# Mutations in a minibinder against an archaeal cofactor biosynthesis domain

The target was an archaeal protein containing a dinitrogenase iron-molybdenum cofactor biosynthesis domain. Its site was a mostly helical surface, with hydrophobic side chains lying among charged ones. The binder was a helical minibinder of 78 residues.

Target sequence: MQEKTIMAVISEDGMLTGVGRAPKVAIIHTKDGKAEKIAEIEVRWGESHETEQEGLHHATIAKFIKEHGVNEVIAGGAGPDMQRMLERLGVKVKFESGNYKDFIN

Starting binder sequence: NMLTADQIADVAEFLVGIMFRDVKEGGISEKQVEESFKVIIELMELFLTQSGLSGKIPELTKMLENFMEKIKEYIRNN

Modelled complex:
Amino acid sequence: MQEKTIMAVISEDGMLTGVGRAPKVAIIHTKDGKAEKIAEIEVRWGESHETEQEGLHHATIAKFIKEHGVNEVIAGGAGPDMQRMLERLGVKVKFESGNYKDFIN
Amino acid sequence: NMLTADQIADVAEFLVGIMFRDVKEGGISEKQVEESFKVIIELMELFLTQSGLSGKIPELTKMLENFMEKIKEYIRNN
Repeated sequence: MQEKTIMAVISEDGMLTGVGRAPKVAIIHTKDGKAEKIAEIEVRWGESHETEQEGLHHATIAKFIKEHGVNEVIAGGAGPDMQRMLERLGVKVKFESGNYKDFIN
Repeated sequence: NMLTADQIADVAEFLVGIMFRDVKEGGISEKQVEESFKVIIELMELFLTQSGLSGKIPELTKMLENFMEKIKEYIRNN
């Protein structure tokens, strides 16, 4: 009876990577701890980061997270402003290495 | 899952803080400030709506618009 939405921040090959520069995310809907639906979305945050100022970049990522109802982020890392933003959004953050599929059931 | 009104305001303040840091470093136009505030306002509207606080949207939007104009004035004077 427990539903969660997990965002895995990944490179094109599915490996967990840094939030601010990621090309792709996987949005994982879980029910009772098991993955029910997975959607991979091209976000190209690395390209946006190079062309956008930091304020817009962070706000855009925050909006994406909120629009998708994300409760938890799994990533390879995040800069200090990104970590503080995620904390303020009320999103649980885990840092892991490897293919994101190894961290979901 | 749901943020309080104070937590929502805190998110807005944090994001505006990052943007103002960009402004002080001198690489930001008034148009870019407008773009950033548009996204921040949209995010705040989403938070307020999802938290059942949509009645506070006009007040928060006006406050953010006033803040935006002050930052744009800063750019014009520096």

In the starting design, the binder's first helix lay against the target's Q53 to A59 stretch and a target helix bearing D81, R84, M85, R88 and L89. Its second helix ran from the target's Q53 past L56, A59 and A62 to K63, K66 and E67. All structures and outcomes here were computed, so every verdict on binding is a prediction from a modelled interface, not a measurement. Each mutation was made in the binder, on the best design so far, and was kept only if it brought an improvement.

Trial 1. D10Q left the modelled interface about the same. In the first helix, aspartate had formed a salt bridge with the target's R88, whereas neutral glutamine only grazed it. That charge pair therefore seemed to contribute little, and the starting design remained the best so far.

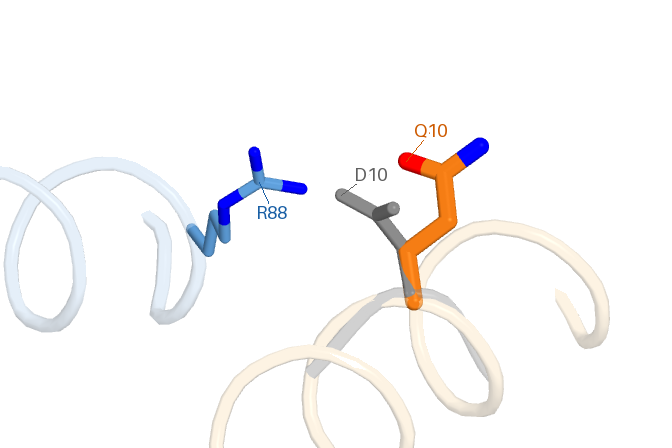
D10Q beside the target's R88, with the old side chain in gray, the new one in orange and target residues in blue. Only one of the repeated predictions is pictured each time, with dashes for its possible hydrogen bonds; a bond that most other predictions lack is treated as absent in the text.

Trial 2. G26K improved the modelled interface and was carried forward. Glycine, late in the first helix, had made no lasting target contact. Lysine reached the target's E52, resting against it and hydrogen bonding to its backbone, while the binder's I28 lost contact with the target's Q53. The long side chain probably helped by extending the edge of the interface.

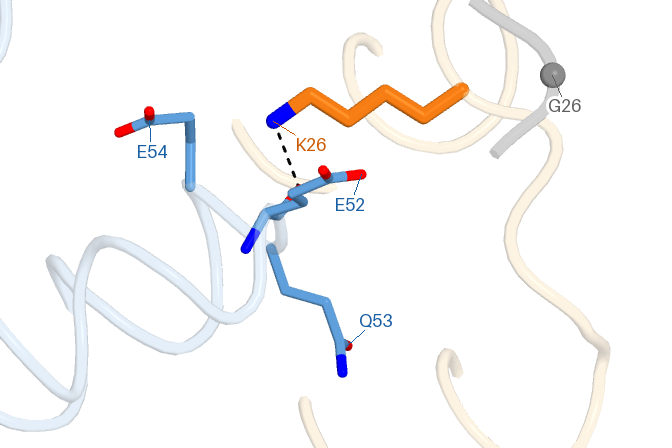
G26K with the target's E52, Q53 and E54.

Trial 3. With L15G, the modelled interface deteriorated sharply. Leucine in the first helix had nestled against the target's H58, A59 and M85; with glycine, the binder could not be placed reliably on the target. Removing the side chain probably emptied a hydrophobic spot, and flexible glycine may also have destabilized the helix. Leucine stayed.

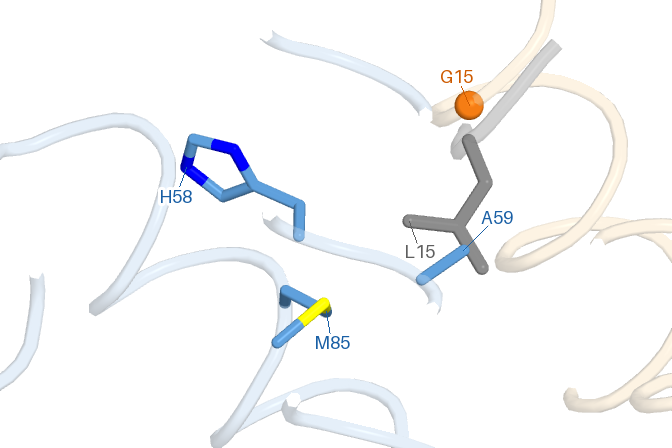
L15G with the target's H58, A59 and M85.

Trial 4. K26N made the modelled interface deteriorate greatly, so lysine was retained. The shorter, uncharged asparagine kept neither the packing nor the backbone hydrogen bond with the target's E52, suggesting that reach or positive charge mattered here. Glycine had lacked those contacts too, however, so their loss did not fully explain the size of the drop.

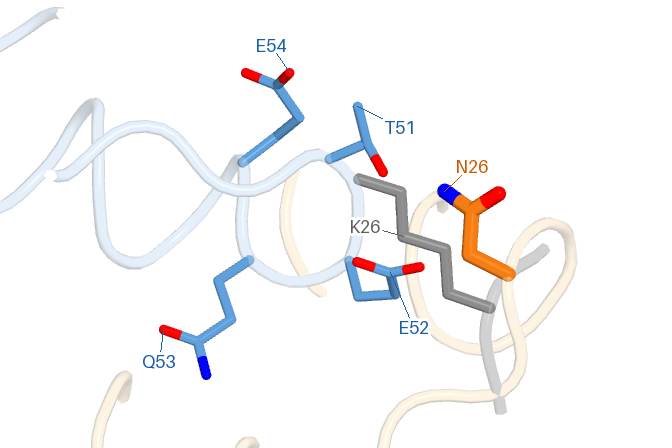
K26N near the target's T51, E52, Q53 and E54.

Trial 5. F14R caused a large deterioration in the modelled interface and was discarded. From the first helix, the phenylalanine ring had lain against the target's D81, R84, M85 and R88. Arginine kept only the packing with R88 and brought a positive charge close to both R84 and R88. Lost packing and repulsion probably acted together. Arginines on a target can offer good surfaces to an aromatic ring while repelling another arginine.

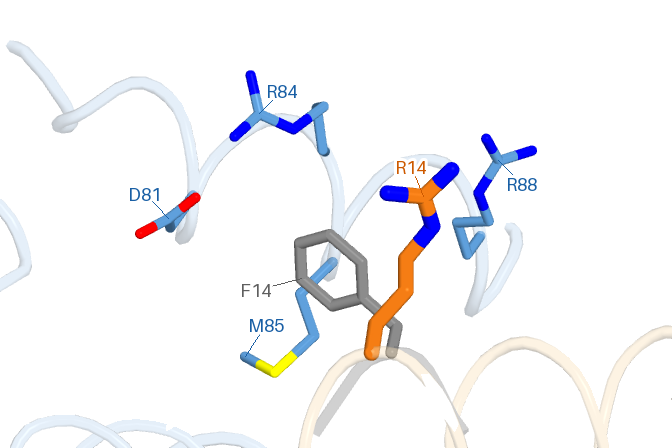
F14R among the target's D81, R84, M85 and R88.

Trial 6. After L46R, the modelled interface deteriorated severely, and the mutation was dropped. Leucine in the second helix had touched the target's K66 and E67, but arginine touched only E67, without forming a salt bridge. The target's nearby K63 and K66 may have made this a poor place for positive charge, despite the glutamate.

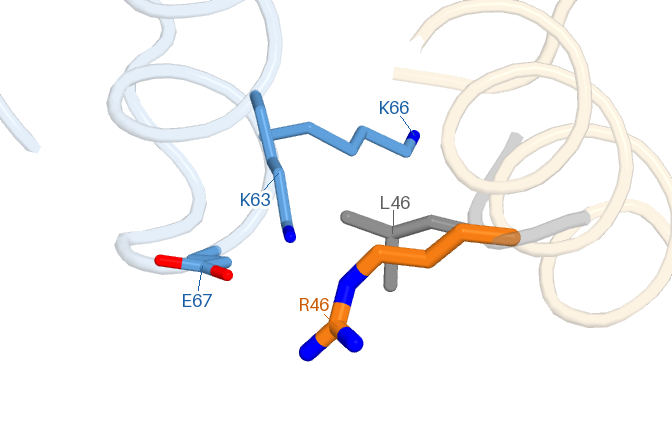
L46R facing the target's K63, K66 and E67.

Trial 7. L46I improved the modelled interface and joined K26 in the best design so far. Isoleucine preserved leucine's contacts with the target's K66 and E67 and added K63. Lysine has a long hydrocarbon stem beneath its charged tip, and isoleucine's different branching apparently fitted those stems better. Together with L46R, this suggested that a charged patch can favor a nonpolar partner.

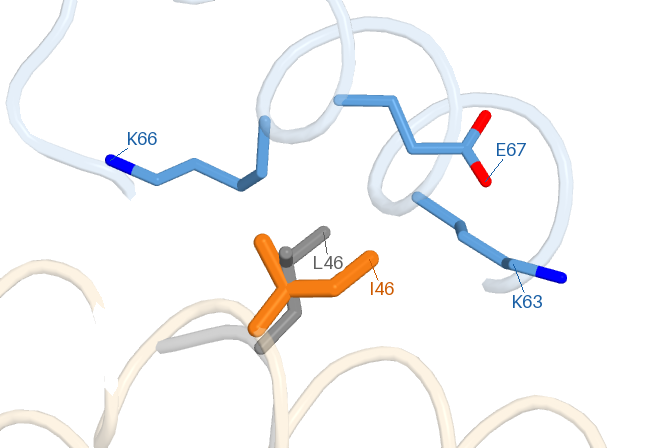
L46I facing the target's K63, K66 and E67.

Trial 8. F47M brought an improvement in the modelled interface and was kept. Phenylalanine in the second helix had contacted the target's K66 and L89, while methionine held only K66. Elsewhere, the binder's N1 gained a hydrogen bond to the backbone of the target's G90. A slimmer, flexible side chain may have let the binder settle differently, although the local contacts alone did not explain the gain.

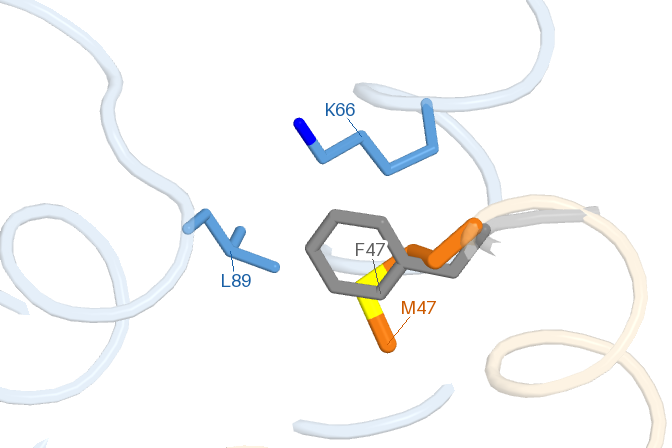
F47M with the target's K66 and L89.

Trial 9. L3I made no appreciable difference to the modelled interface and was not kept. Leucine in the binder's opening loop had leaned on the target's L89, which isoleucine scarcely reached. The binder's M47 picked up contact with L89, and its K26 regained a contact with the target's E52 that had lapsed. Meanwhile, the binder's N1 and I28 lost their respective contacts with the target's G90 and Q53. These shifts may have cancelled out.

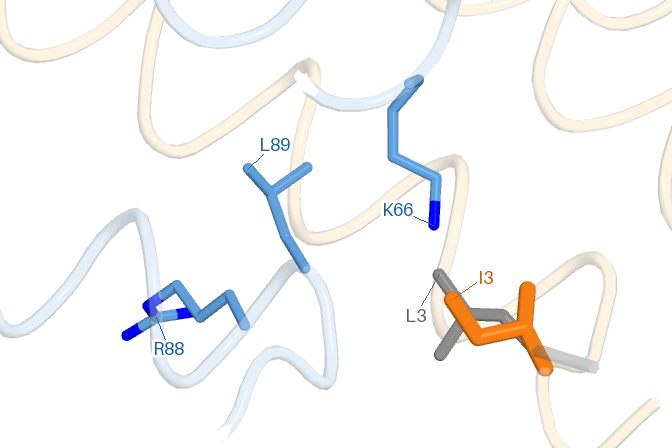
L3I near the target's K66, R88 and L89.

Trial 10. With F67R, the modelled interface held steady. The binder's position 67 lay in its third helix, where neither side chain made persistent contact with the target, which probably explains why so drastic a chemical change had so little effect. This did not show whether the binder's own stability would suffer. Phenylalanine stayed.

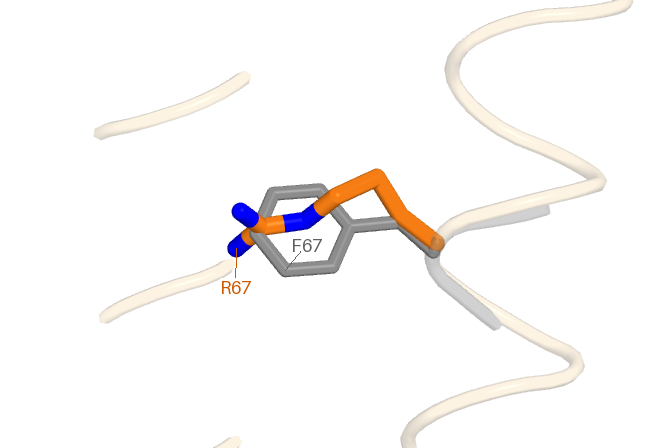
F67R in the binder, with no target residue close enough to be drawn.

Trial 11. L3M left the modelled interface essentially unchanged. Methionine rested against the target's L89, as leucine had. Taken with L3I, the result suggested that this loop position accepted hydrophobic side chains of several shapes, and leucine remained in place.

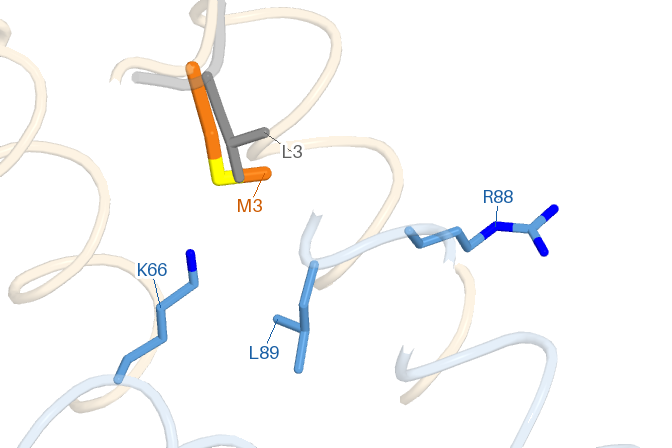
L3M near the target's K66, R88 and L89.

Trial 12. After V11I, the modelled interface neither improved nor deteriorated. Both side chains sat against the target's R88 and L89 from the first helix, and the binder's N1 gained a hydrogen bond to the backbone of L89. There appeared to be room for an extra carbon but no reward for it, so valine was retained.

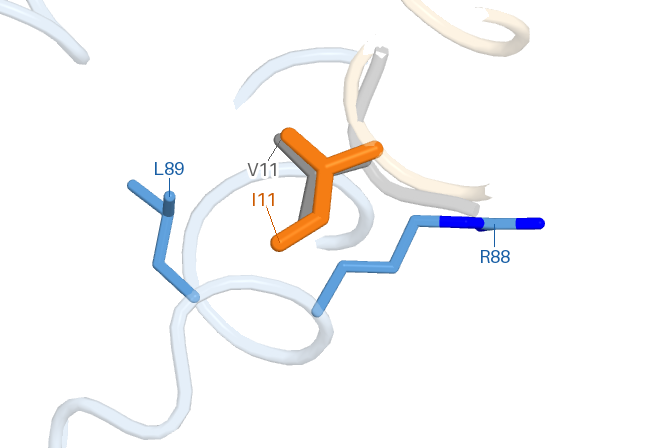
V11I beside the target's R88 and L89.

Trial 13. D10E had little effect on the modelled interface and was set aside. Glutamate preserved the negative charge, yet it only brushed the target's R88 and did not reproduce aspartate's salt bridge. As with glutamine, losing the bridge carried no evident cost, perhaps because water competes well for charged groups at a protein surface.

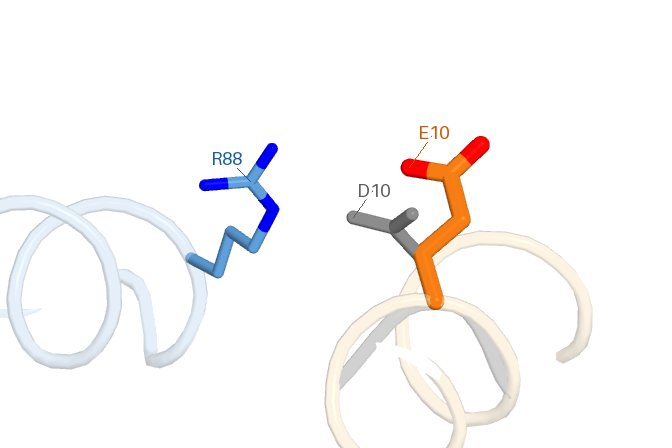
D10E beside the target's R88.

Trial 14. I40L left the modelled interface on a par with the best design so far. Isoleucine in the second helix had only skimmed the target's A59, and leucine made no consistent contact. Elsewhere, the binder's M19 met the target's G55, its K26 formed a salt bridge with the target's E54, and its M47 reached the target's L89. These added contacts brought no net gain, and isoleucine stayed.

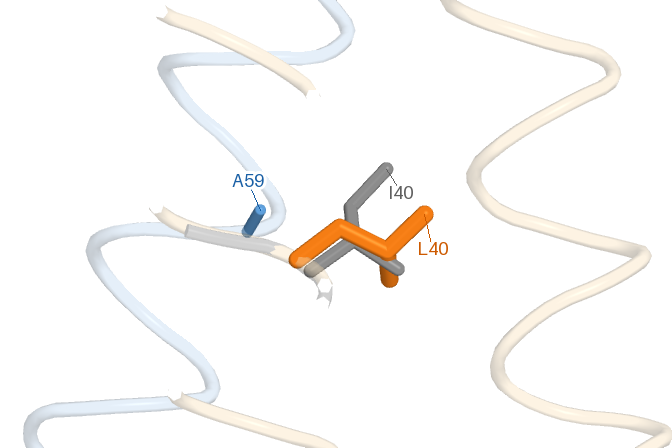
I40L near the target's A59.

Trial 15. With E42M, the modelled interface was much as before. Glutamate in the second helix had both lain along the target's K63 and formed a salt bridge with it. Methionine kept the packing without the charge, suggesting that covering the lysine's stem was enough here. The mutation was not carried forward.

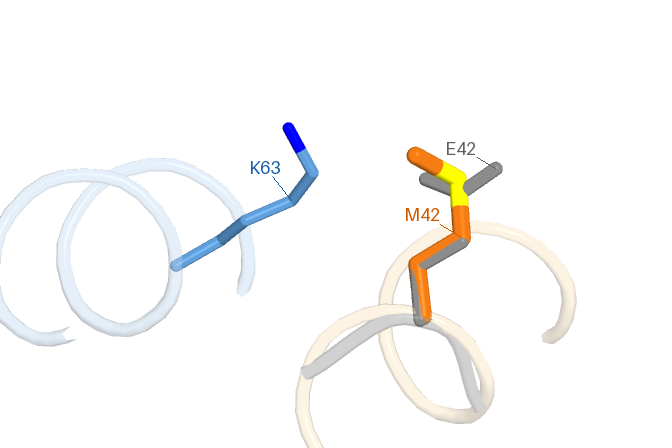
E42M beside the target's K63.

Trial 16. N1L produced no clear change in the modelled interface, so asparagine remained. At the start of the binder chain, leucine gave up the hydrogen bond to the backbone of the target's G90 and found no stable partner. The binder's K26 gained contact with the target's E52, while its I28 slipped off the target's Q53. The hydrogen bond thus looked dispensable, weakening it as an explanation for the gain from F47M.

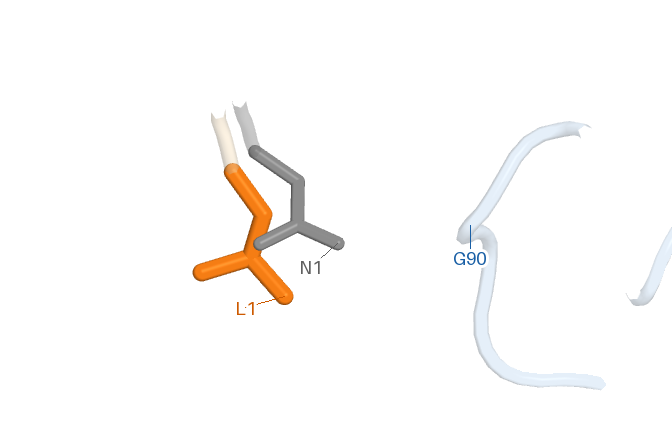
N1L near the target's G90.

Trial 17. I28L kept the modelled interface at about the same level and was not adopted. From the loop between the first two helices, either isomer touched the target's Q53. This contact had come and gone in other trials, and it seemed insensitive to how the side chain branched.

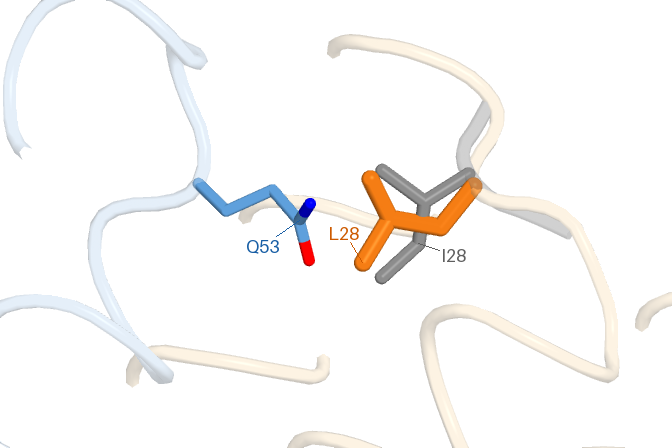
I28L beside the target's Q53.

Trial 18. Q32Y did not noticeably move the modelled interface either way. Glutamine in the second helix had rested on the target's Q53. Tyrosine kept that contact, added packing with the target's L56, and hydrogen bonded to the backbone of G55 and L56. The richer contacts did not account for the flat outcome, though the cost of stripping water from polar groups may have offset them. Glutamine stayed.

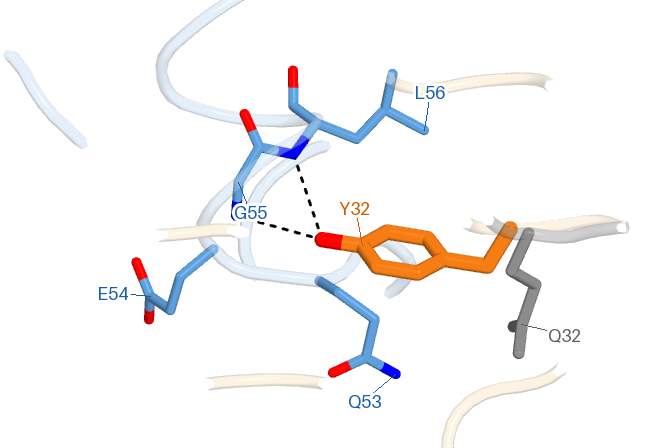
Q32Y with the target's Q53, E54, G55 and L56.

Trial 19. V11M left the modelled interface about where it had been and was not kept. Methionine contacted the target's R88 and L89 just as valine had, and the binder's M47 also gained contact with L89. As with V11I, a larger hydrophobic side chain was accommodated without evident benefit.

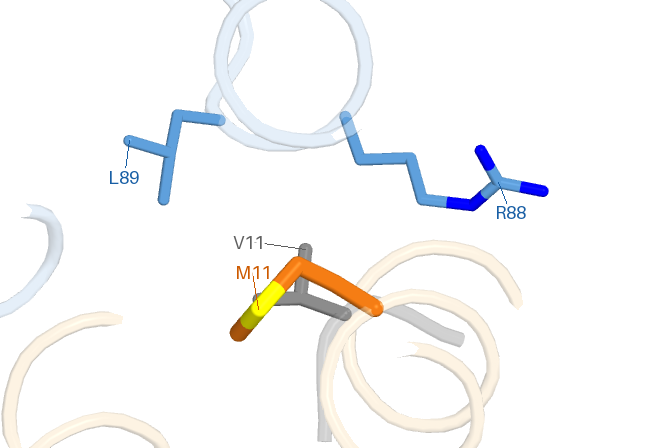
V11M beside the target's R88 and L89.

The best design overall was the one from trial 8, carrying G26K, L46I and F47M. Its modelled interface was greatly improved over the start and was predicted with confidence.

Final binder sequence: NMLTADQIADVAEFLVGIMFRDVKEKGISEKQVEESFKVIIELMEIMLTQSGLSGKIPELTKMLENFMEKIKEYIRNN

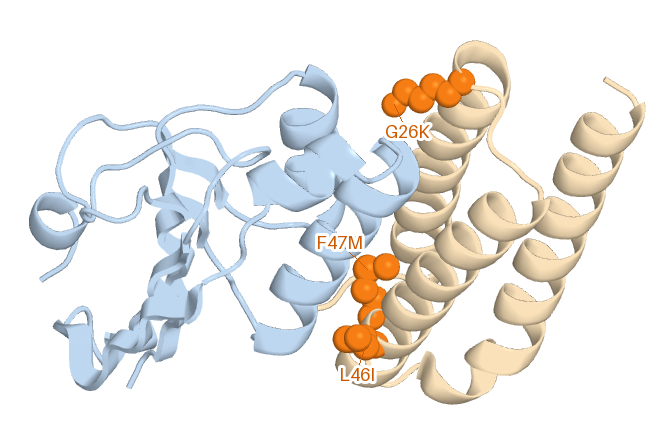
The whole final complex, with the target in pale blue, the binder in pale orange and the side chains that differ from the start as orange spheres.

Against this target, the predictions favored a pair of binder helices presenting nonpolar side chains. On the first, they favored aromatic F14 against the target's D81, R84, M85 and R88, and aliphatic L15 against its H58, A59 and M85. On the second, they preferred isoleucine at position 46, along the target's K63, K66 and E67, and methionine over phenylalanine at 47. Lysine was the best residue tried at binder position 26, although its contact with the target's E52 was intermittent and was not a steady part of the final interface. The binder's I18, V39 and L43 supplied further packing, and its R21, D22 and Q50 made polar contacts, but none of these was tested.

The predictions disfavored glycine at binder position 15, asparagine at 26, and arginine at 14 or 46, where the target already carried positive charge. They tolerated the mutations tried at binder positions 1, 3, 10, 11, 28, 32, 40, 42 and 67. Overall, they favored preserving and refining nonpolar fit, including against the stems of charged target residues, while an individual salt bridge or hydrogen bond often made little difference.